A nanobody against the helical surface of Paenibacillus FliT

The surface covered by the nanobody lay mainly on helices of the flagellar protein FliT from Paenibacillus, where leucine side chains sat among charged and polar residues. All structures and binding outcomes described here came from computation, and none was measured. Residues are numbered sequentially along each chain, not by an antibody scheme.

Target sequence: MTDTEKLRHLVNKYSLLSNHTIANISELDEEQLLNYSEQRESIVNEIGSYTLLLTDDMKAEIKQLLIGEGVIVERMLEIKNEAAEWLEKRGNIRSQQNAYQHSYSADSVFIDYRK

Starting nanobody: EVQLVESGGGLVQPGGSLRLSCTTSTSTFSNYLMGWYRQAPGKQRELVASINNPGNIYYADSMKGRFTISRDNARNTVFLEMNNLTTEDTAVYYCNAATVSSSGTIREYWGQGTQVTVSS

In silico complex, binder last:
Amino acid sequence: MTDTEKLRHLVNKYSLLSNHTIANISELDEEQLLNYSEQRESIVNEIGSYTLLLTDDMKAEIKQLLIGEGVIVERMLEIKNEAAEWLEKRGNIRSQQNAYQHSYSADSVFIDYRK
Amino acid sequence: EVQLVESGGGLVQPGGSLRLSCTTSTSTFSNYLMGWYRQAPGKQRELVASINNPGNIYYADSMKGRFTISRDNARNTVFLEMNNLTTEDTAVYYCNAATVSSSGTIREYWGQGTQVTVSS
């Protein structure tokens, strides 16, 4: 495939992954949301390799997908907060937030580096 | 495992029309991103058209106005209607399907292809 066809394919995959995750957001567990995050990171990084080929239509599609990510991020935070509340309810003050949530820049990976 | 079966290819004269069909074996067809690709001898496979589960459609620039993609979720089938065919449209046409599995990973499947030949 040409670079333009590869880019179109990447945008289609991003949309497929995002729409599925949003549509099933209340039913996905932590492992499924981590799988989403890993694949989303890979797709967005590859799209970044073709930024000069992005059409206005593709940019609009990506912008809508980025807006939709707010729903997914909120669900991830809800799961994290539920786990912390469960531990607090059992008399454990220490939460598990630092074991898997320390600042190895997970949020920066989802920051769009496009100009 | 999803099986994709293309049909409707054949020999047609320039200016003619063909309708390709791709039937899937899955009960979750409505969740799939469906696409048509083609490969002429000695050329790279190229995207012709795609249609996602909300119904958004993409056409490659060279196909716009001549080709129409559609889907029938009740019959688990995607179609490509091809009009005003020329010899440059001679290729094997492949059905492609993509979805997100229950584990949250993208899965992609290809059909075996159907030959379209445009010749006088």
């Amino acid at each position: 495939m040409t670079d333009t066809e590869k880019l179109r394919h990447l945008v289609n995959k991003y949309s497929l992954l995002s729409n599925h995750t949003i549509a099933n957001i209340s039913e996905l567990d932590e492992e499924q949301l981590l799988n989403y995050s890993e694949q989303r990171e890979s797709i967005v990084n590859e799209i970044g390799s073709y930024t000069l080929l992005l059409t206005d239509d593709m940019k609009a599609e990506i912008k809508q997908l980025l807006i939709g990510e707010g729903v997914i991020v909120e669900r991830m935070l809800e799961i994290k907060n539920e786990a912390a509340e469960w531990l607090e309810k059992r008399g454990n003050i220490r939460s598990q937030q630092n074991a898997y949530q320390h600042s190895y820049s997970a949020d920066s990976v989802f920051i769009d580096y496009r100009k | 495992e999803v099986q994709l079966v293309e049909s409707g290819g054949g020999l047609v004269q320039p200016g003619g029309s063909l309708r390709l069909s791709c039937t899937t074996s899955t009960s979750t067809f409505s969740n799939y991103l469906m696409g048509w690709y083609r490969q002429a001898p000695g050329k790279q496979r190229e995207l012709v058209a795609s249609i996602n589960n909300p119904g958004n459609i993409y056409y490659a620039d060279s196909m716009k106005g001549r080709f129409t993609i559609s889907r029938d979720n009740a019959r688990n089938t995607v179609f490509l209607e091809m009009n005003n065919l020329t010899t440059e449209d001679t290729a094997v046409y492949y059905c492609n399907a993509a979805t997100v599995s229950s584990s949250g990973t993208i899965r992609e499947y290809w059909g075996q292809g159907t030959q379209v030949t445009v010749s006088s």

In the starting model, the nanobody's third binding loop, CDR3, placed Val100 against FliT Leu16, Leu17 and His20, and Ile106 against FliT Lys13. Its backbone formed hydrogen bonds with the target's Gln32, Asn35 and Gln39. Leu33 of CDR1 rested on FliT Asn12 and Leu16, and Tyr58 of CDR2 on FliT Arg8. In the framework, Gln44 bonded to the backbone of FliT Met1, while Glu46 lay near the like charge of FliT Glu5. Each candidate was made by mutating the running best, initially this nanobody.

T99Y+T105G, both in CDR3, was predicted to diminish binding. Thr99 had only grazed FliT Leu16, and Thr105 FliT Asn35 and Gln39, yet the candidate could not be placed reliably on the target. Such light contacts did not explain the loss, although a bulky ring or a flexible glycine might have disturbed the loop.

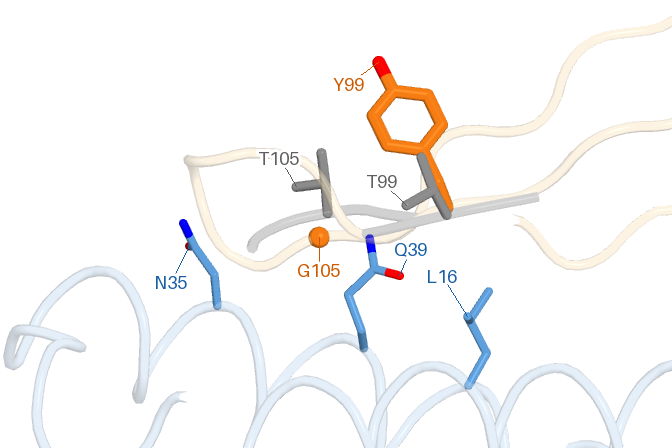
T105G and T99Y beside FliT Leu16, Asn35 and Gln39, with old side chains in gray, new ones in orange and target residues in blue. Dashes in these pictures mark polar contacts in a single prediction; the description keeps to bonds found in a majority of the models.

N56R+G104V was predicted to boost binding greatly and became the running best. In CDR2, Asn56 had lacked a stable partner, whereas Arg56 lay against FliT Glu61 and formed a salt bridge with it. In CDR3, Val104 kept the glycine's backbone hydrogen bond to FliT Gln39 and added packing against the target's Leu28, Gln32 and Tyr36, a surface that glycine had no side chain to cover. This comparison alone could not apportion the gain.

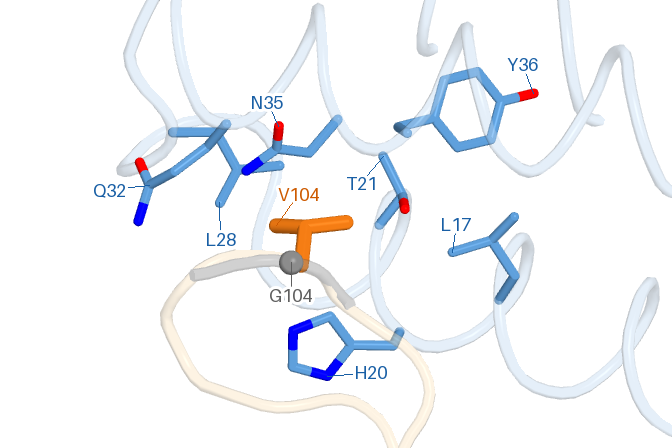
G104V among FliT Leu17, His20, Thr21, Leu28, Gln32, Asn35 and Tyr36.

A98V, in CDR3, brought a predicted boost in binding and was carried forward. Alanine had scarcely reached FliT Leu16, while valine packed against both that residue and FliT Lys13. Its two extra methyl groups probably filled space beside the leucine and the hydrocarbon part of the lysine.

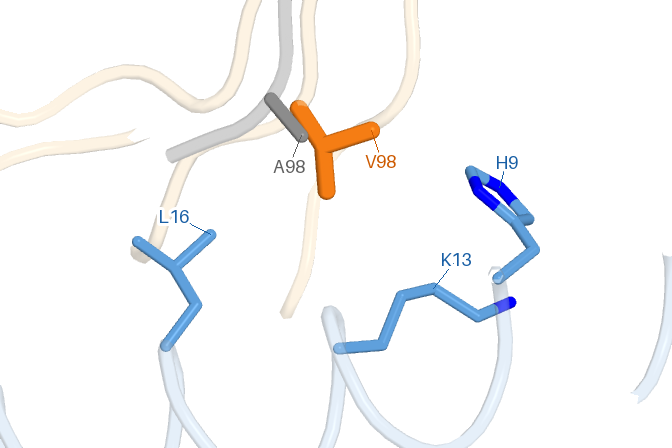
A98V with FliT His9, Lys13 and Leu16.

For V100S+E108K, predicted binding diminished sharply. Val100 had covered FliT Leu16, Leu17 and His20, and Glu108, also in CDR3, had hydrogen-bonded to FliT His9. No dependable model of the new complex emerged. Serine offered less nonpolar surface and lysine reversed a charge, so either could have been responsible.

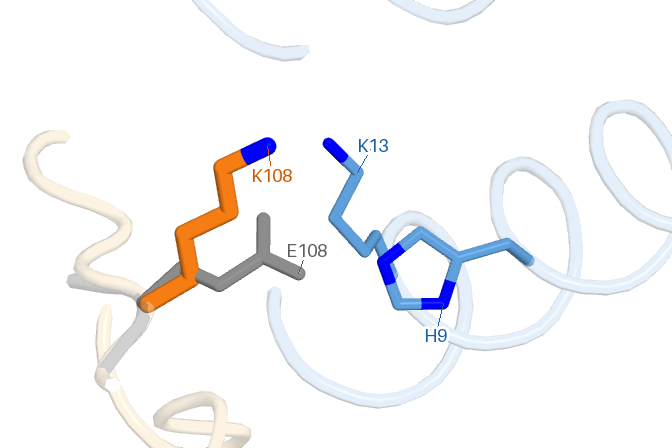
E108K, laid onto the earlier design's pose, near FliT His9 and Lys13.

Y58W+I106M left predicted binding essentially unchanged and was not retained. Tryptophan lay against FliT Arg8 as tyrosine had. Met106 preserved the isoleucine's packing with FliT Lys13 and Leu17 and its backbone hydrogen bond to FliT Gln39, and also rested against that glutamine. Both mutations conserved the character of the side chain, which may explain the tolerance.

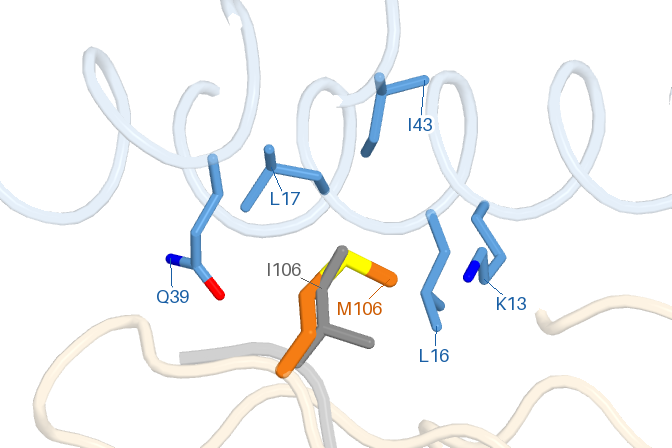
I106M with FliT Lys13, Leu16, Leu17, Gln39 and Ile43.

V104G+T105G was predicted to diminish binding greatly, and its placement on the target was uncertain. It removed the valine that had covered FliT Leu28, Gln32 and Tyr36, along with a threonine that brushed FliT Asn35 and Gln39. Lost packing and the flexibility of consecutive glycines were both plausible causes.

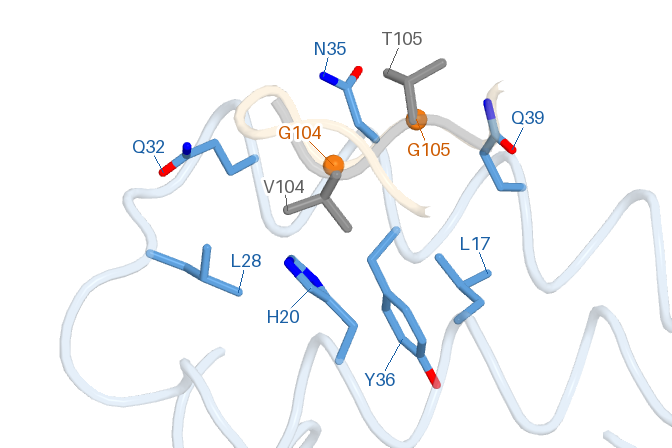
V104G and T105G with FliT Leu17, His20, Leu28, Gln32, Asn35, Tyr36 and Gln39.

V100F alone greatly diminished predicted binding. Valine had fitted against FliT Leu16, Leu17 and His20, but phenylalanine yielded no trustworthy bound arrangement. Since both are hydrophobic, the result suggested that size and shape mattered here, with too little room for a ring.

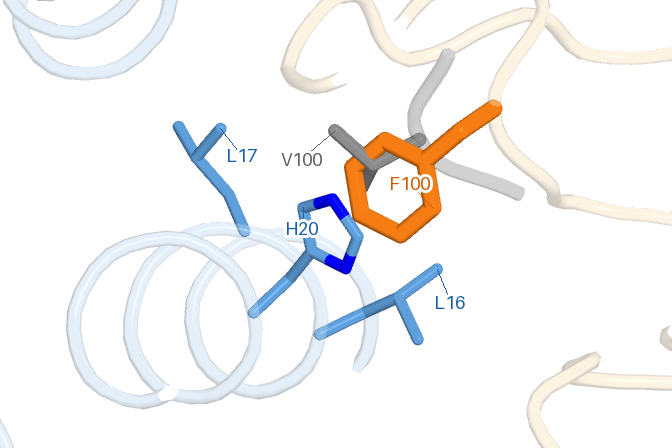
V100F beside FliT Leu16, Leu17 and His20.

Y58R+V100P+S103T was expected to diminish binding severely, and its contacts could not be assigned. Previously, Tyr58 had rested on FliT Arg8, Val100 had covered the target's leucine pair, and the Ser103 backbone had bonded to FliT Asn35. Arginine facing arginine might have been repelled, and proline might have distorted CDR3, but the effects were not separable.

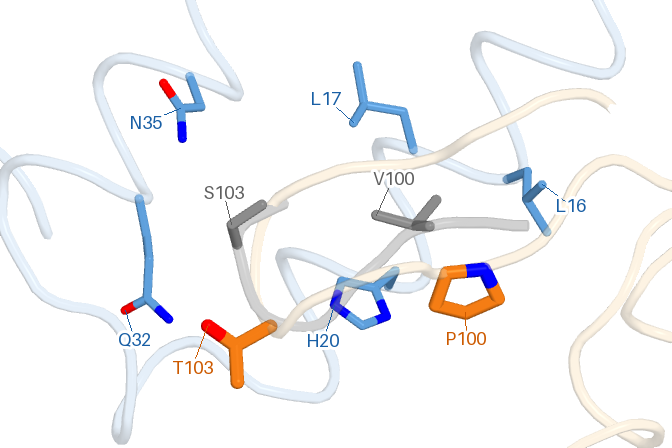
S103T and V100P, laid onto the earlier design's pose, with FliT Leu16, Leu17, His20, Gln32 and Asn35.

With S50L+I106E, computed binding was greatly diminished. In CDR2, Leu50 met FliT His9, whereas serine had skimmed FliT Asn12. Glu106 kept the backbone bond to FliT Gln39 and added a salt bridge to its contact with FliT Lys13, but lost FliT Leu17. The nanobody shifted, gaining contacts through Val100 and Ser101 while losing Val98's packing with FliT Leu16 and Arg45's backbone bond to FliT Met1. The new charge pair apparently could not compensate for the rearrangement.

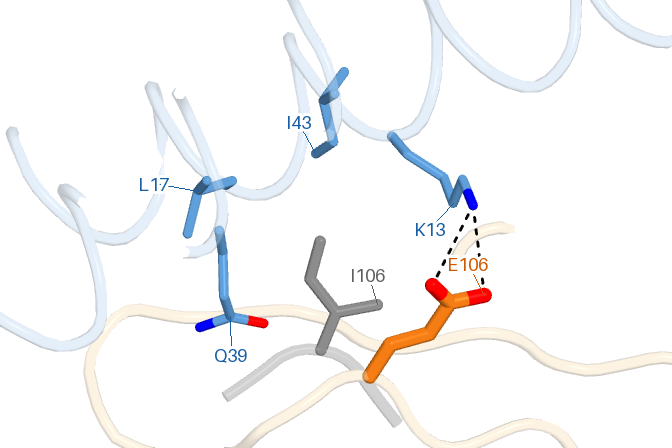
I106E with FliT Lys13, Leu17, Gln39 and Ile43.

L33V, in CDR1, was predicted to diminish binding markedly. Leucine had contacted FliT Asn12, and valine touched both Asn12 and Leu16 of the target, while the nanobody's Val98 lost its packing with FliT Lys13. These modest changes did not readily account for so large an effect.

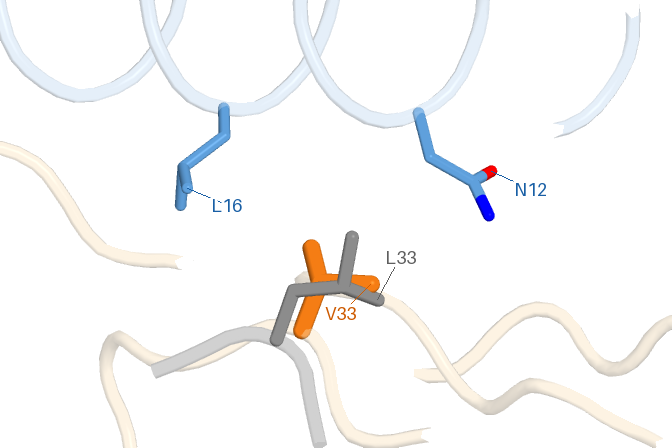
L33V beside FliT Asn12 and Leu16.

L33I+I106Y diminished predicted binding. Position 33 exchanged FliT Asn12 for FliT Leu16, and Tyr106 added that same leucine to the contacts isoleucine had made. Elsewhere, the nanobody's Tyr37 lost a hydrogen bond to FliT His9, its Leu47 parted from FliT Glu5, and its Val98 from FliT Lys13. Local gains seemed to have come at the expense of the wider fit.

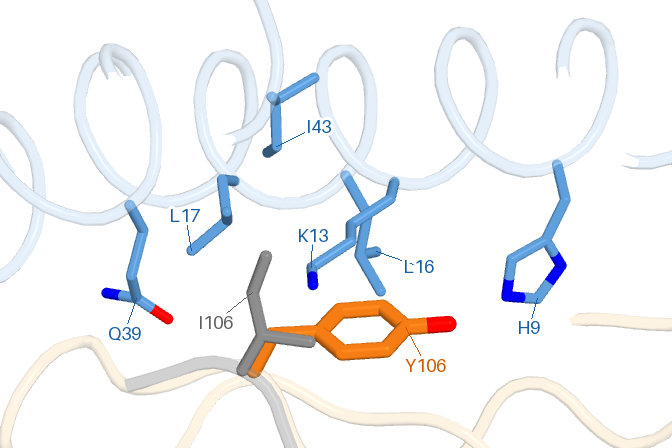
I106Y with FliT His9, Lys13, Leu16, Leu17, Gln39 and Ile43.

The reversion R56N made no appreciable difference to predicted binding, and the running best kept Arg56. Asparagine gave up the salt bridge to FliT Glu61 and found no lasting replacement. That bridge therefore appeared dispensable, pointing to G104V as the main source of the earlier joint gain.

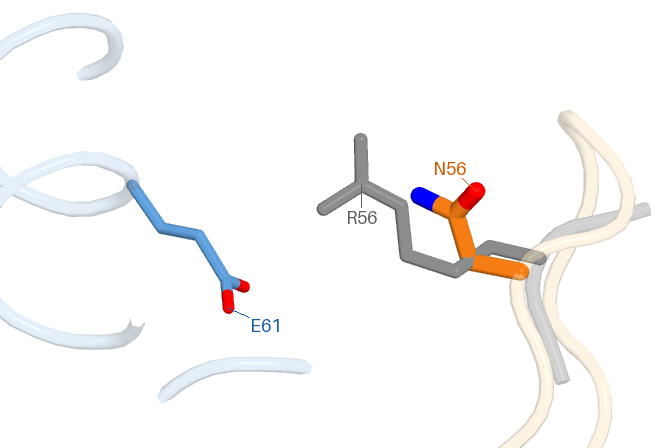
R56N opposite FliT Glu61.

V100H was predicted to diminish binding steeply. The valine's packing against FliT Leu16, Leu17 and His20 gave way to an unresolved interface. Histidine is more polar than phenylalanine, yet both rings fared badly, consistent with a site suited to a compact aliphatic group.

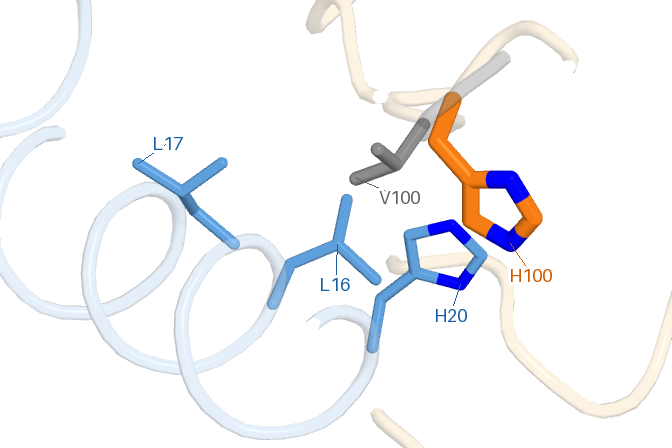
V100H beside FliT Leu16, Leu17 and His20.

N52L+P54S+T105L was predicted to boost binding, and all three mutations entered the running best. In CDR2, Leu52 reached FliT Asn12 where asparagine had made no persistent contact, while position 54 had no steady partner before or after. In CDR3, Leu105 settled against FliT Asn35, which threonine had only brushed, and neighbouring Ile106 gained packing with FliT Gln39. The leucines plausibly helped by covering more surface, although no mutation was tested alone.

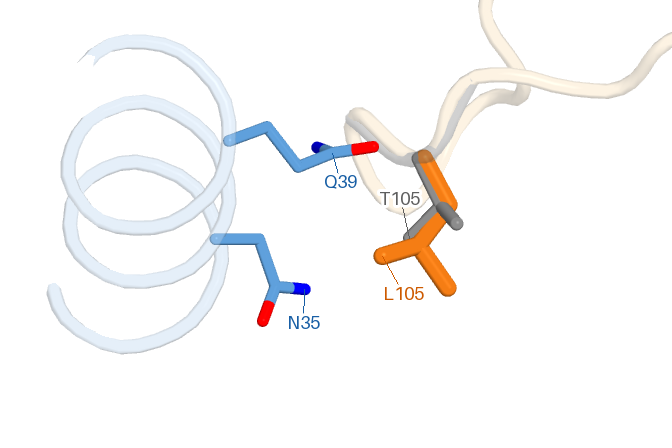
T105L with FliT Asn35 and Gln39.

E108R greatly diminished modelled binding and left no credible bound structure. In the running best, Glu108 had both a hydrogen bond to FliT His9 and a salt bridge to FliT Lys13. Arginine would have brought a positive charge to that lysine, a likely penalty that also fitted the earlier candidate containing E108K.

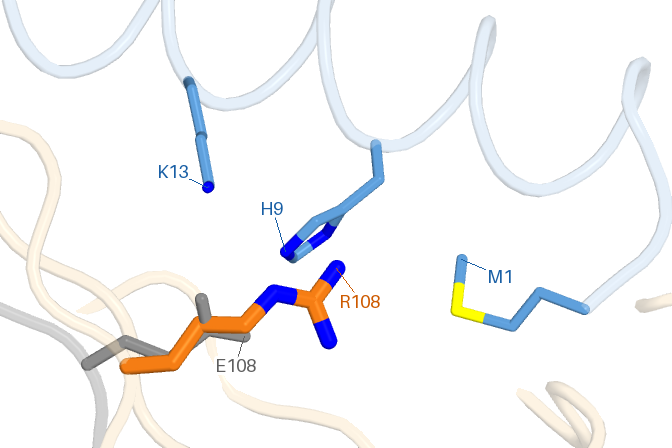
E108R, laid onto the earlier design's pose, near FliT Met1, His9 and Lys13.

L33V+I106T+E108R was predicted to diminish binding heavily, with no reliable placement. Leu33 had by then touched the target only lightly, but Ile106 had packed against FliT Leu17 and Gln39, and Glu108 had engaged FliT His9 and Lys13. Because L33V and E108R had each been damaging alone, little could be inferred about the threonine.

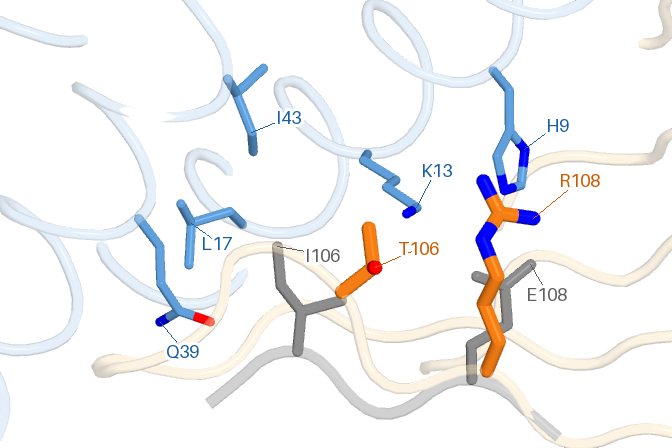
I106T and E108R, laid onto the earlier design's pose, with FliT His9, Lys13, Leu17, Gln39 and Ile43.

For S50Y+R56F+S103F, binding was expected to diminish greatly. Ser50 had grazed FliT Asn12, Arg56 had paired with FliT Glu61, and the Ser103 backbone had bonded to FliT Asn35. The new contacts could not be established. As the salt bridge had seemed dispensable, crowding by one or more of the rings was a likelier explanation than its loss.

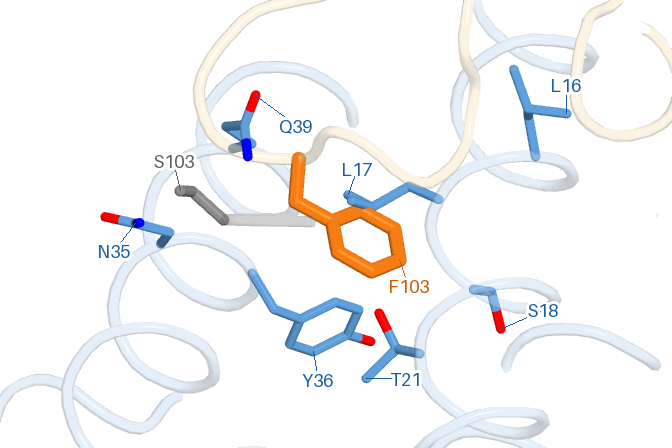
S103F, laid onto the earlier design's pose, with FliT Leu16, Leu17, Ser18, Thr21, Asn35, Tyr36 and Gln39.

N53L+I106Y sharply diminished predicted binding. In CDR2, Leu53 packed against FliT Leu16, which asparagine had hardly reached, and framework Leu47 gained contact with FliT Met1. Tyr106 still touched FliT Leu17 and Gln39, and now also lay against FliT Lys13 and hydrogen-bonded to its backbone. However, its own backbone bond to FliT Gln39 disappeared. That loss may have contributed, although the earlier Tyr106 candidate had kept the bond and still fallen behind.

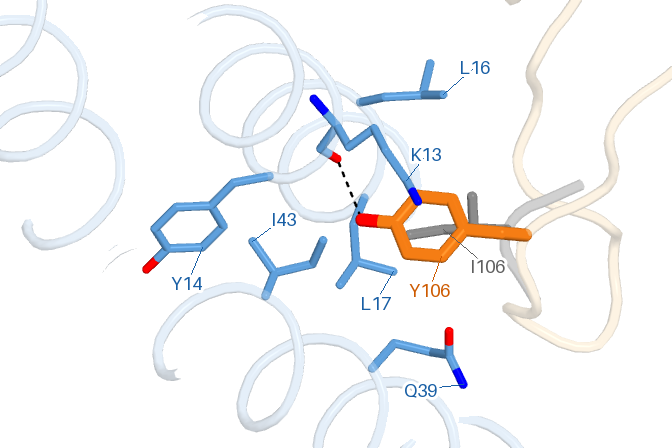
I106Y with FliT Lys13, Tyr14, Leu16, Leu17, Gln39 and Ile43.

L52F+V104L was predicted to diminish binding greatly, and the complex could not be modelled with confidence. Leu52 had rested on FliT Asn12, and Val104 had nestled among FliT His20, Leu28, Gln32 and Tyr36. Both replacements were larger, and either might have exceeded the available space.

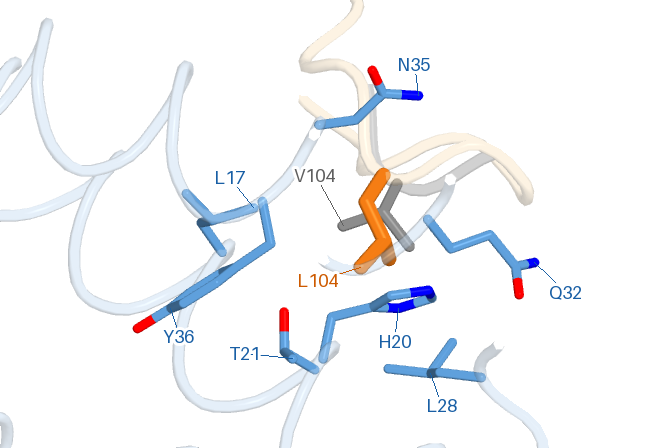
V104L among FliT Leu17, His20, Thr21, Leu28, Gln32, Asn35 and Tyr36.

The best design overall carried N52L+P54S+N56R+A98V+G104V+T105L. Its interface was modelled with confidence, and its predicted binding was far stronger than that of the starting nanobody.

Final sequence: EVQLVESGGGLVQPGGSLRLSCTTSTSTFSNYLMGWYRQAPGKQRELVASILNSGRIYYADSMKGRFTISRDNARNTVFLEMNNLTTEDTAVYYCNAVTVSSSVLIREYWGQGTQVTVSS

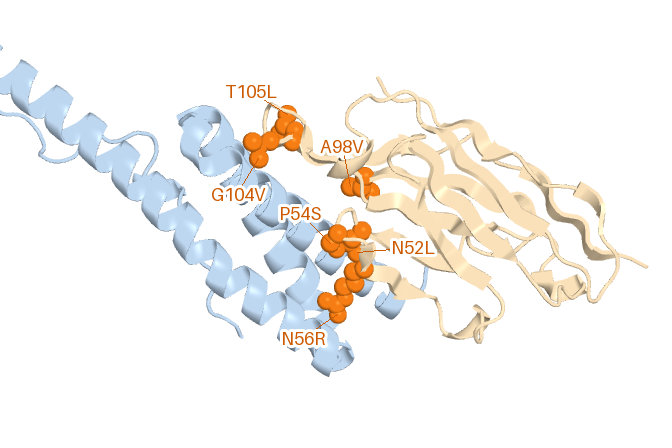
The whole final complex, with FliT in pale blue, the nanobody in pale orange and side chains that differ from the start as orange spheres.

Taken together, the predictions favored an interface carried by compact hydrophobic side chains in CDR3: Val98 on FliT Leu16, Val100 on FliT Leu16, Leu17 and His20, and Val104 among FliT His20, Leu28, Gln32 and Tyr36. Isoleucine, or apparently methionine, suited binder position 106 beside FliT Leu17. Around this packing lay hydrogen bonds from the loop's backbone to FliT Gln32, Asn35 and Gln39, and an acidic Glu108 facing FliT His9 and Lys13. Leucines at binder positions 52 and 105 were favored as part of a group with Ser54. Binder position 58 appeared to accept tyrosine or tryptophan against FliT Arg8, and the salt bridge from position 56 was optional.

The clearest things to avoid in the binder were a ring at position 100, a positive charge at 108 and shortening Leu33 to valine. Glycine at 105, polar or aromatic residues at 106 and added bulk at 50, 103 or 104 were also disfavored, though only in combination with other mutations. In these models, FliT favored close-fitting aliphatic side chains that left the surrounding backbone bonds and packing intact.